# Antibody Fv variants against regulatory protein MunI

The target was the regulatory protein MunI from Capnocytophaga.

Target sequence: MNYLTKIKKIRLEKKISQEDIAFQLGISQSAYAKIETGKQKLSAEQLIKISKILSIDLKELSDSSS

Starting Fv (heavy chain H: and light chain L:, each numbered sequentially; target residues carry no prefix): VH: QVQLKESGPGLVAPSQSLSITCTVSGFSLTSYEVHWVRQPPGKGLEWLGVIYTRGRTAYNSALMSRLSINRDNSKSQVFLKLNSLQTDDTAIYYCARPLSEEIDAFAYWGQGTLVTVSA VL: DIQMTQSPASLSASVGETVTITCRASENINDNLAWYQHKQGKSPQLLVYNADELAEGVPSRFSGSGSGTQFSLKINSLQPEDFGSYYCQHVLSIVWTFGGGTKLEIK

The two are predicted to dock like this:
């Protein structure tokens, strides 16, 4: 499971909409939707912000490929 | 059928407040955000702000001290309020909705309402 | 805020000609760019979204291209109904910005 799939799963489990997380990231919902599907690149800064919003340990995301 | 329609005062004096109502049909305000855009005479389109599906708002930074957007979901209405009007607030005012929940491009527009600010 | 610089500001062309309008973003907006047509007395009309995807009902003589900071709208074989103003808009951030517009006049 790649880290984007894990991010999406956790966001859905916490009942956080794409609109809400996009707002906190300072981007449009469509831009976030593209990030979550891999159609737009995720920056390191954005990844750090997402991990804080969703309360994800970044170590858990790096282990998703193993 | 998605429709938006603006209703405004037409003529307003300087220093007063502008109130415009956008009445929507064919969709729920809890499913789609609504944006406001204006065009002053002889000038381009200017984005004013948005109210999101959960009621959060964002505004054009140049206008945010005078601008507010509210809604009544049960009446399918979005309200634009602009305080401390100046003559350069004269414009056609539009409300608009994105194409879809995932595509942020304005596919649906109201017909616009002209607001003239003059003494 | 992301600035959108649109050129040319005005353009005259004959029916049947091909024209290109350009838009530059002050920072990388990927493909988060829309194009609109605005005719006098009418509401704006969406032409292109995601930089290069044609909106439903828009004639195929319109096409968008570009990514990052450089974008173009191309109109092949101009028709009399194509006169009016054209605007690009970024849709990357919470605050959306239109370009300054291009007024297209038919000779």
């Amino acid at each position: 499971m790649n880290y984007l799939t894990k991010i999406k799963k956790i966001r859905l489990e916490k009942k956080i909409s794409q609109e809400d997380i996009a707002f906190q990231l300072g981007i449009s919902q469509s831009a976030y939707a593209k990030i979550e599907t891999g159609k737009q690149k995720l920056s390191a800064e954005q990844l750090i912000k997402i991990s804080k919003i969703l309360s994800i340990d970044l170590k858990e995301l790096s282990d998703s490929s193993s | 059928q998605v429709q938006l329609k603006e209703s405004g005062p037409g003529l307003v004096a300087p220093s007063q407040s502008l109130s415009i109502t956008c009445t929507v049909s064919g969709f729920s305000l809890t499913s789609y955000e609504v944006h406001w855009v204006r065009q002053p005479p002889g000038k381009g389109l200017e984005w004013l702000g948005v109210i999101y599906t959960r009621g959060r708002t964002a505004y054009n930074s140049a206008l945010m001290s005078r601008l507010s957007i509210n809604r009544d979901n049960s009446k399918s209405q979005v309200f634009l309020k602009l305080n401390s009007l100046q003559t350069d607030d004269t414009a056609i005012y539009y409300c608009a909705r994105p194409l879809s929940e995932e595509i942020d491009a304005f596919a649906y527009w109201g017909q616009g309402t002209l607001v003239t600010v003059s003494a | 805020d992301i600035q959108m610089t649109q050129s040319p500001a005005s353009l005259s062309a004959s029916v049947g000609e091909t024209v290109t309008i350009t838009c530059r973003a002050s920072e990388n907006i990927n493909d988060n760019l829309a194009w609109y047509q605005h005719k006098q007395g009418k509401s704006p009309q969406l032409l292109v979204y995601n930089a290069d995807e044609l909106a439903e009902g828009v004639p195929s003589r319109f096409s968008g291209s570009g990514s990052g900071t450089q974008f173009s709208l191309k109109i092949n074989s101009l028709q009399p109904e194509d006169f009016g103003s054209y605007y690009c808009q970024h849709v990357l951030s919470i605050v959306w910005t239109f370009g300054g517009g291009t007024k297209l006049e038919i000779k």

All structures and binding outcomes here are computational predictions, and none was measured.

## H:E102I/L:L92V/L:S93Q

In the starting design, H:E102 in CDR-H3 grazed S30. In CDR-L3, L:L92 shared a main-chain hydrogen bond with S28, and L:S93 brushed G26, I27 and S28.

Swapping all three was predicted to diminish binding. The variant had no reliable pose, so the cause stayed unclear, and the starting design was kept.

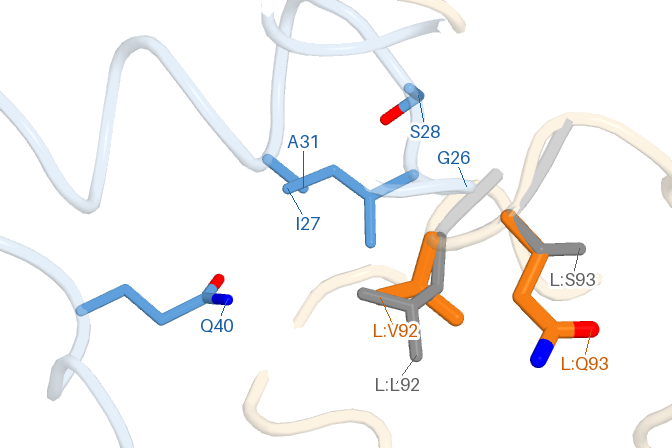
L:L92V and L:S93Q near G26, I27 and S28, with old side chains gray, new ones orange and target residues blue. These views use one predicted model apiece and draw its polar contacts as dashes; only those that persist from model to model count as bonds in the text.

## L:N32V/L:L92Q

L:N32 in CDR-L1 hydrogen-bonded to both K34 and Q40. It became valine, while L:L92, against S28, became glutamine.

The modelled interaction got weaker, and the pair was dropped. No dependable pose emerged. A valine side chain cannot make the asparagine's hydrogen bonds, a plausible cost, though the second swap may also have contributed.

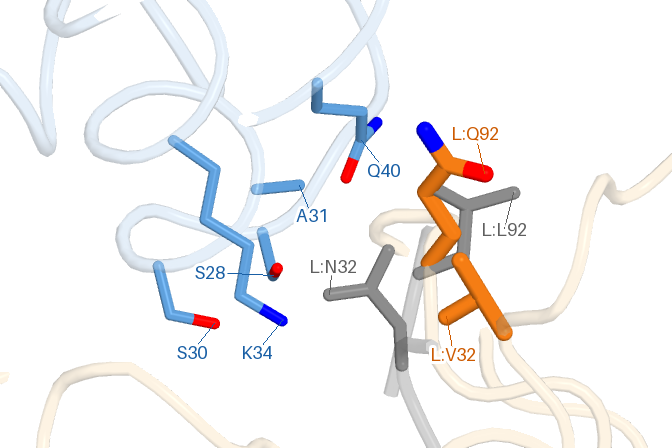
L:L92Q and L:N32V beside S28, K34 and Q40.

## L:N30F/L:L92R

L:N30 in CDR-L1 rested against Q40 and became phenylalanine. L:L92, with its main-chain bond to S28, became arginine.

Predicted binding was essentially unchanged, so the starting design stayed. The phenylalanine still lay on Q40, and the arginine kept the S28 bond while packing against A31 and hydrogen-bonding to Q40. Elsewhere, H:D104 lost its bond to S28, perhaps offsetting those gains.

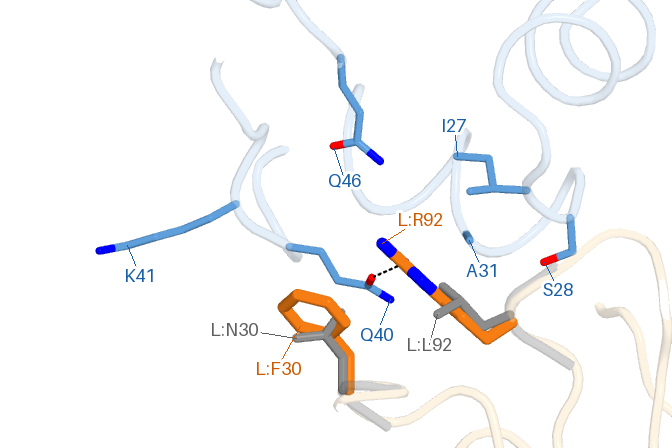
L:L92R and L:N30F with S28, A31 and Q40.

## H:R56K/H:D104E

H:R56 in CDR-H2 lay against F23. H:D104 in CDR-H3 hydrogen-bonded to S28 and to the backbone of Q29 and S30, and also packed against S30.

These conservative swaps were predicted to boost binding, giving a new best design so far. Lysine stayed on F23. Glutamate kept the backbone bonds, traded the S28 bond for one to S30, and added packing against Q29. Elsewhere, the H:R54 backbone bonded to E19, H:E102 reached A33, and L:I94 reached I27.

Q29 and S30 begin a helix, where free backbone NH groups welcome a carboxylate. The longer side chain may have fitted there more comfortably, although neither swap was tried alone.

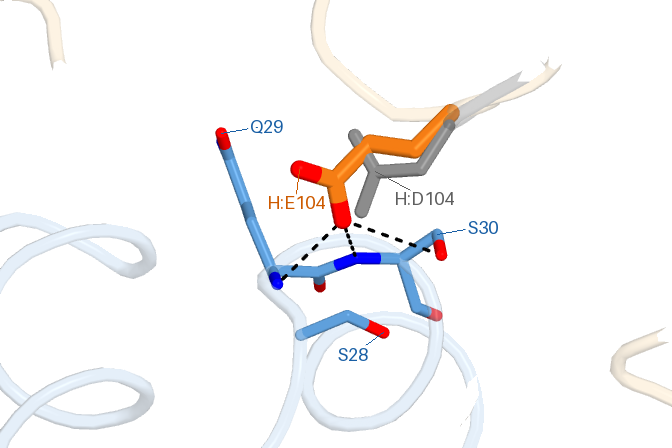
H:D104E next to S28, Q29 and S30.

## H:E33V/L:N32D/L:S93M

H:E33 in CDR-H1 sat close to the like charge of E19, L:N32 bonded to K34 and Q40, and L:S93 skimmed the G26–S28 loop.

With all three swapped, the variant was far less likely to bind, by the model, and was discarded. It could not be placed with confidence. Any relief from removing the repulsion with E19 was evidently outweighed.

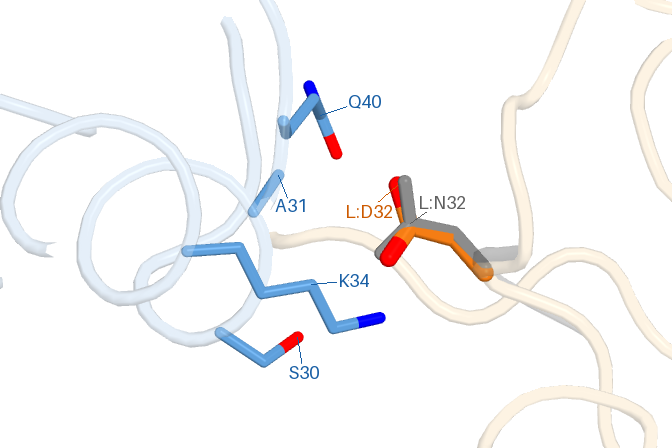
L:N32D near K34 and Q40, with the variant laid onto the earlier design's pose.

## L:N32D

Here only the asparagine bonded to K34 and Q40 changed, becoming the similarly shaped aspartate.

The variant ranked worse, had no trustworthy pose, and was set aside. An acid beside a lysine looks attractive, but L:D31 already paired with K34, and aspartate lacks the amide's hydrogen-bond donor. Since the valine variant had also fared worse, the site probably needed a neutral group able to both donate and accept.

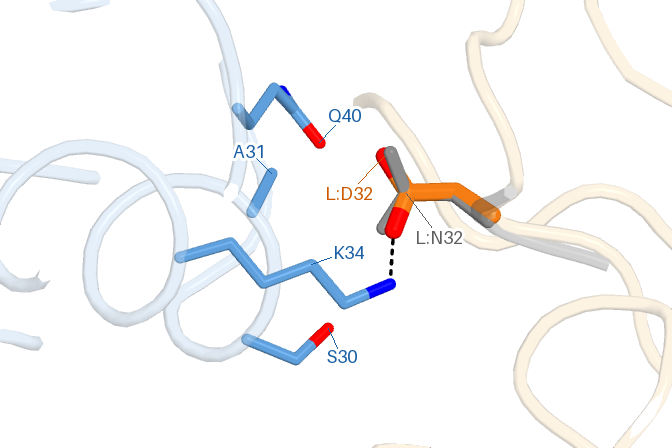
L:N32D alone, beside K34 and Q40.

## H:E104H/L:I94Y

H:E104 held the start of the helix at Q29 and S30, while L:I94 in CDR-L3 packed against F23, G26 and I27.

Putting rings at both positions was predicted to diminish binding sharply, and neither was kept. With no credible pose, the explanation remained a guess: histidine removed the charge suited to the helix end, and tyrosine may have been too bulky for the isoleucine's place.

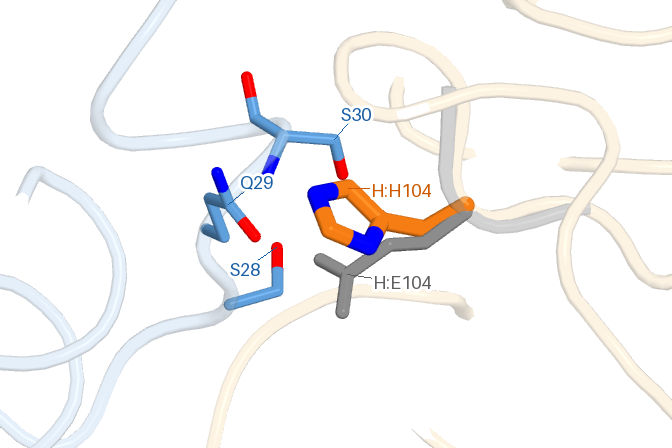
H:E104H at S28, Q29 and S30, with the variant laid onto the earlier design's pose.

## H:T53A/L:N30G/L:L92R

H:T53 in CDR-H2 packed against E19 and hydrogen-bonded to it through both side chain and backbone. L:N30 touched Q40, and the L:L92 backbone bonded to S28.

The model rated this variant less likely to bind, and it was dropped. Its pose was uncertain. Arginine at L:92 had been tolerated in another combination, so suspicion fell more on losing the threonine hydroxyl or the side chain against Q40.

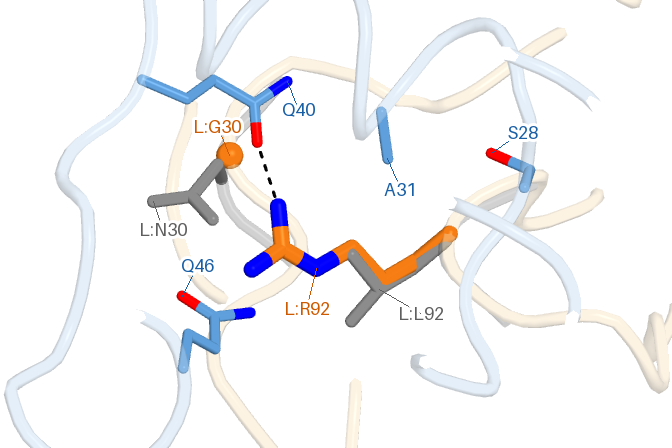
L:L92R and L:N30G near S28, A31 and Q40.

## L:V91D

L:V91 in CDR-L3 hydrogen-bonded to S28 through its backbone and was swapped for aspartate.

The modelled interaction got stronger, and this became the best design so far. The aspartate kept the same bond and added no contact, so the contacts did not explain the gain. An effect on loop shape or local electrostatics was possible.

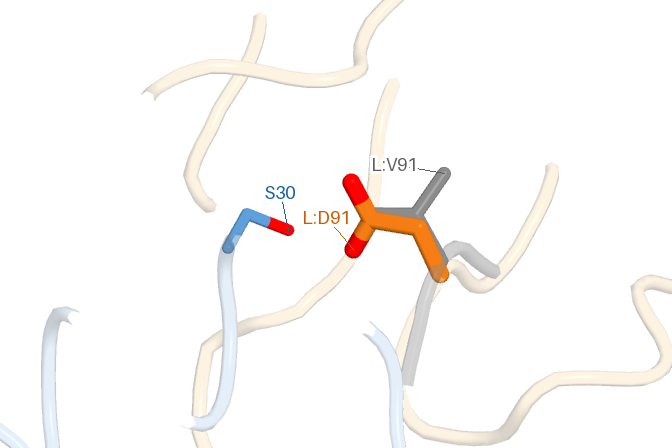
L:V91D shown with S30.

## H:E104D/L:S93D/L:W96F

H:E104, bonded to Q29 and S30, returned to aspartate. In CDR-L3, L:S93 lightly touched G26 through S28, and L:W96 packed against S28.

The variant ranked about level with the best design so far and did not replace it. H:D104 resumed its original contacts, L:D93 remained peripheral, and L:F96 still met S28. Either acid thus seemed workable at H:104, a reason not to credit the earlier gain to glutamate alone.

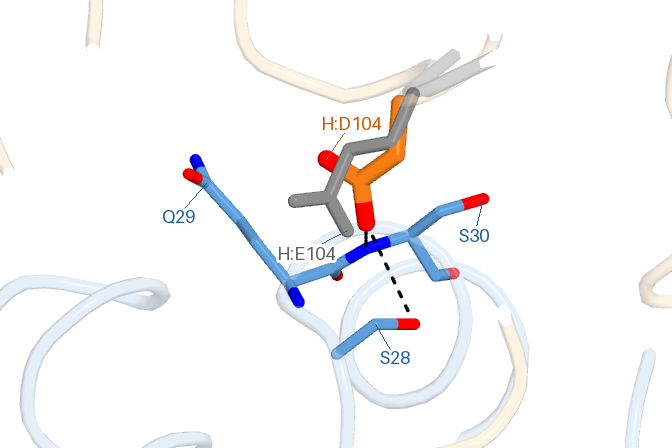
H:E104D beside S28, Q29 and S30.

## H:Y52W

H:Y52 in CDR-H2 lay across E19 and F23. Tryptophan put a larger ring system in its place.

The modelled interface deteriorated, and tyrosine stayed. The tryptophan reached only the same residues. H:E104 gained packing and a hydrogen bond at S28, but L:I94 lost touch with I27. With these neighbours, the extra bulk may have shifted the fit without finding new surface.

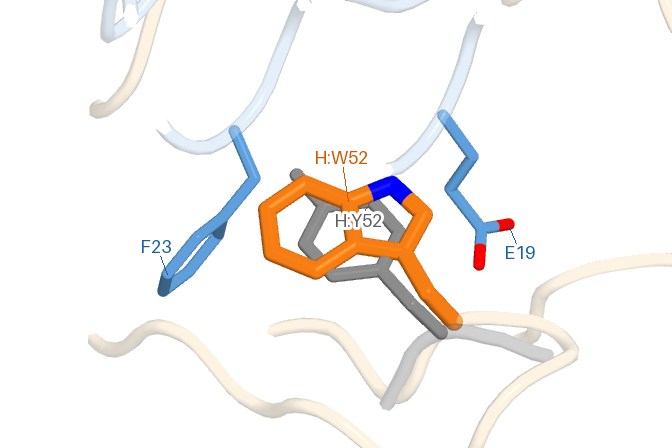
H:Y52W against E19 and F23.

## H:E104T/L:I94T

Threonine replaced both H:E104, bonded to Q29 and S30, and L:I94, which here packed against G26 and I27.

The result ranked worse and was not kept. H:T104 merely touched S30, with all the glutamate's hydrogen bonds gone, and L:T94 retained only G26. A new bond from the H:E102 backbone to S30 did not compensate. Threonine was probably too short and uncharged for the first site, and too small and polar for the second.

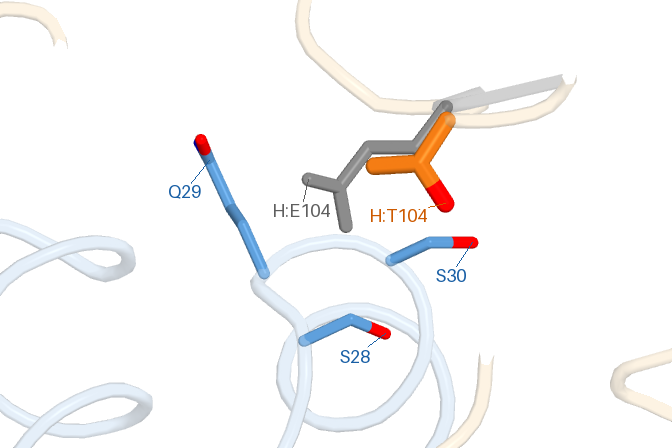
H:E104T near S28, Q29 and S30.

## H:E33Q/H:Y52W/H:K56Y

These swaps all faced the E19–F23 helix. H:E33 sat near the like-charged E19, H:Y52 covered E19 and F23, and H:K56 leaned on F23.

The modelled interface improved, and all three were carried forward. H:Q33 brushed E19 and Q29 without the charge conflict. H:W52 now spread over E19, A22, F23 and S28, while H:Y56 packed against D20 and F23 and hydrogen-bonded to D20. H:R54 also settled against E19, and H:E104 bonded to S28.

Tryptophan alone had ranked worse, so any value it had apparently depended on its neighbours. Less repulsion and a second ring on F23 may have let this face seat more closely.

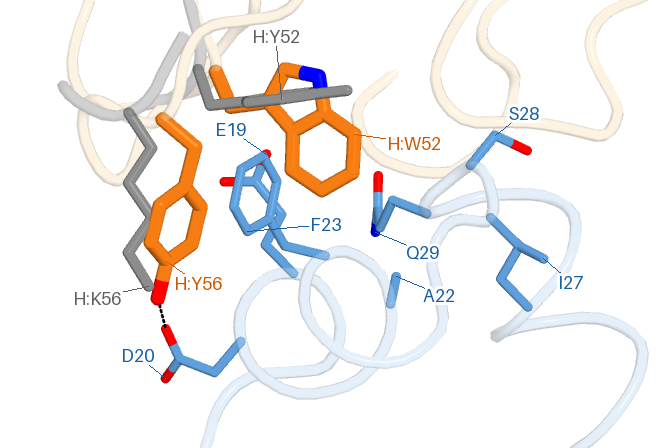
H:Y52W and H:K56Y with E19, D20, A22, F23 and S28.

## H:L99E/L:N30Y

H:L99 in CDR-H3 had no consistent contact with the target, and L:N30 lay against Q40.

Together the swaps were predicted to boost binding, making this the best design so far. H:E99 likewise had no stable contact, L:Y30 packed against Q40, and the H:E101 backbone lost its bond to Q29. These contacts offered no clear explanation. Tyrosine may have covered Q40 better, but the earlier variant with phenylalanine there had only broken even, and H:E99 could have acted indirectly.

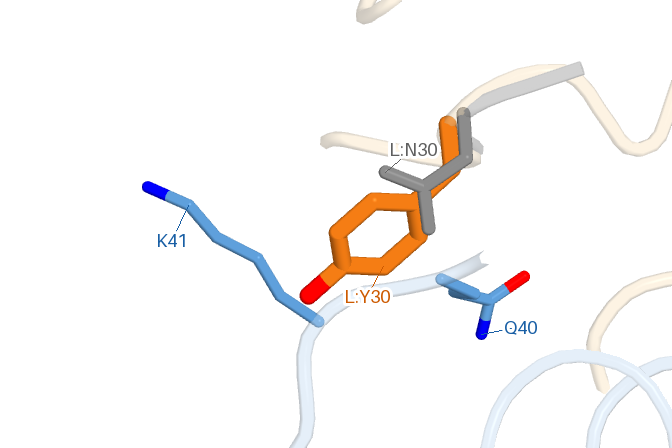
L:N30Y beside Q40 and K41.

## L:S93Y/L:I94R

L:S93 only skimmed the G26–S28 loop. L:I94 packed against F23, G26 and I27 and shared a main-chain hydrogen bond with G26.

The modelled interaction became much weaker, and both swaps were rejected. L:Y93 packed against I27. L:R94 kept the isoleucine's packing partners and bonded to the F23 backbone, but the G26 bond disappeared. Although H:E102 gained contact with A33 and H:E104 with S28, H:W52 lost A22 and S28, and H:R54 stopped packing against E19. The larger side chains may have levered CDR-H2 out of its close fit.

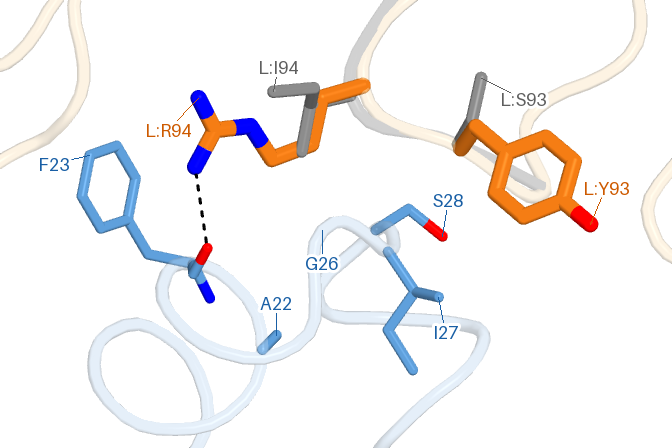
L:I94R and L:S93Y against F23, G26 and I27.

## H:R54K/H:F106L

H:R54 in CDR-H2 formed a salt bridge with D20, packed against E19 and bonded to it through its backbone. H:F106 in CDR-H3 had no lasting target contact.

The model saw no real change in binding, and the best design so far stood. Lysine preserved the salt bridge and backbone bond, with its packing moved to D20, while H:L106 made no steady contact. One basic residue apparently served as well as the other.

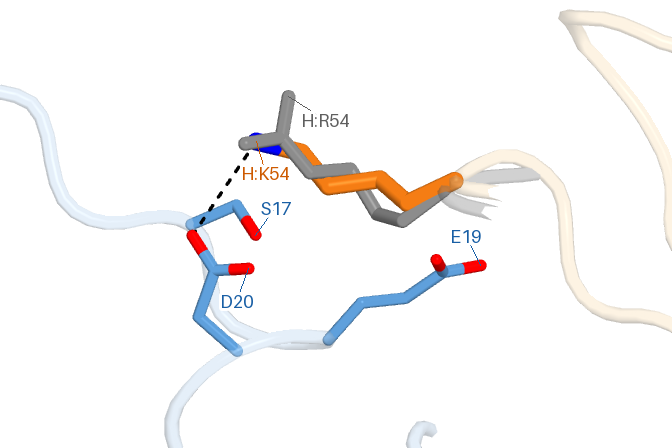
H:R54K near S17, E19 and D20.

## H:R54L

This swap replaced the same arginine, the partner of E19 and D20, with uncharged leucine.

The variant ranked about the same, so arginine was retained. Leucine lost the D20 salt bridge but kept the backbone bond and packing at E19. The bridge therefore seemed to add little, perhaps because water competed for both charges.

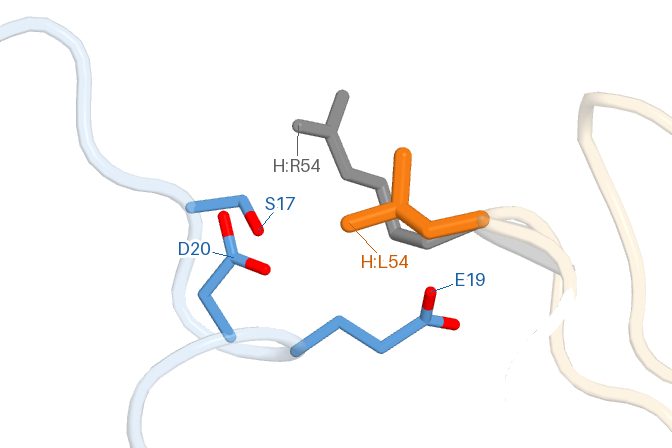
H:R54L near S17, E19 and D20.

## The best design and what MunI wants

The overall best design came from the H:L99E/L:N30Y variant and carried H:E33Q/H:Y52W/H:R56Y/H:L99E/H:D104E/L:N30Y/L:V91D relative to the start. It ranked far better than the starting design, though its predicted interface was only moderately confident.

Final sequence: VH: QVQLKESGPGLVAPSQSLSITCTVSGFSLTSYQVHWVRQPPGKGLEWLGVIWTRGYTAYNSALMSRLSINRDNSKSQVFLKLNSLQTDDTAIYYCARPESEEIEAFAYWGQGTLVTVSA VL: DIQMTQSPASLSASVGETVTITCRASENIYDNLAWYQHKQGKSPQLLVYNADELAEGVPSRFSGSGSGTQFSLKINSLQPEDFGSYYCQHDLSIVWTFGGGTKLEIK

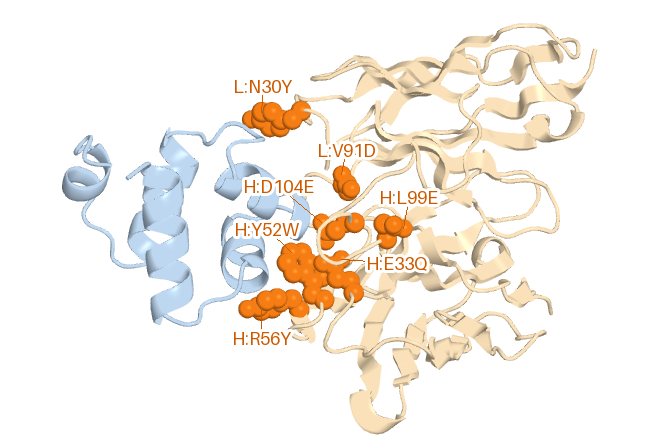
The whole final complex, with the target pale blue, the binder pale orange and side chains that differ from the start as orange spheres.

Along the E19–F23 helix, the predictions favored aromatic residues at H:52 and H:56 together with a neutral glutamine at H:33. H:T53 supplied a hydroxyl to E19, while H:54 needed no positive charge. At the start of the Q29 helix they favored an acid at H:104. The G26–S28 loop suited main-chain bonds from CDR-L3 and a compact, hydrophobic isoleucine at L:94, with aspartate preferred over valine at L:91. K34 and Q40 were best served by the amide of L:N32, supported by L:D31 and L:N50 on K34 and L:Y30 on Q40.

The predictions argued against an acid at L:32, and against tryptophan at H:52 without its accompanying swaps. On evidence from combined swaps only, they also discouraged removing the H:104 carboxylate or replacing L:I94 with a bulkier or more polar residue.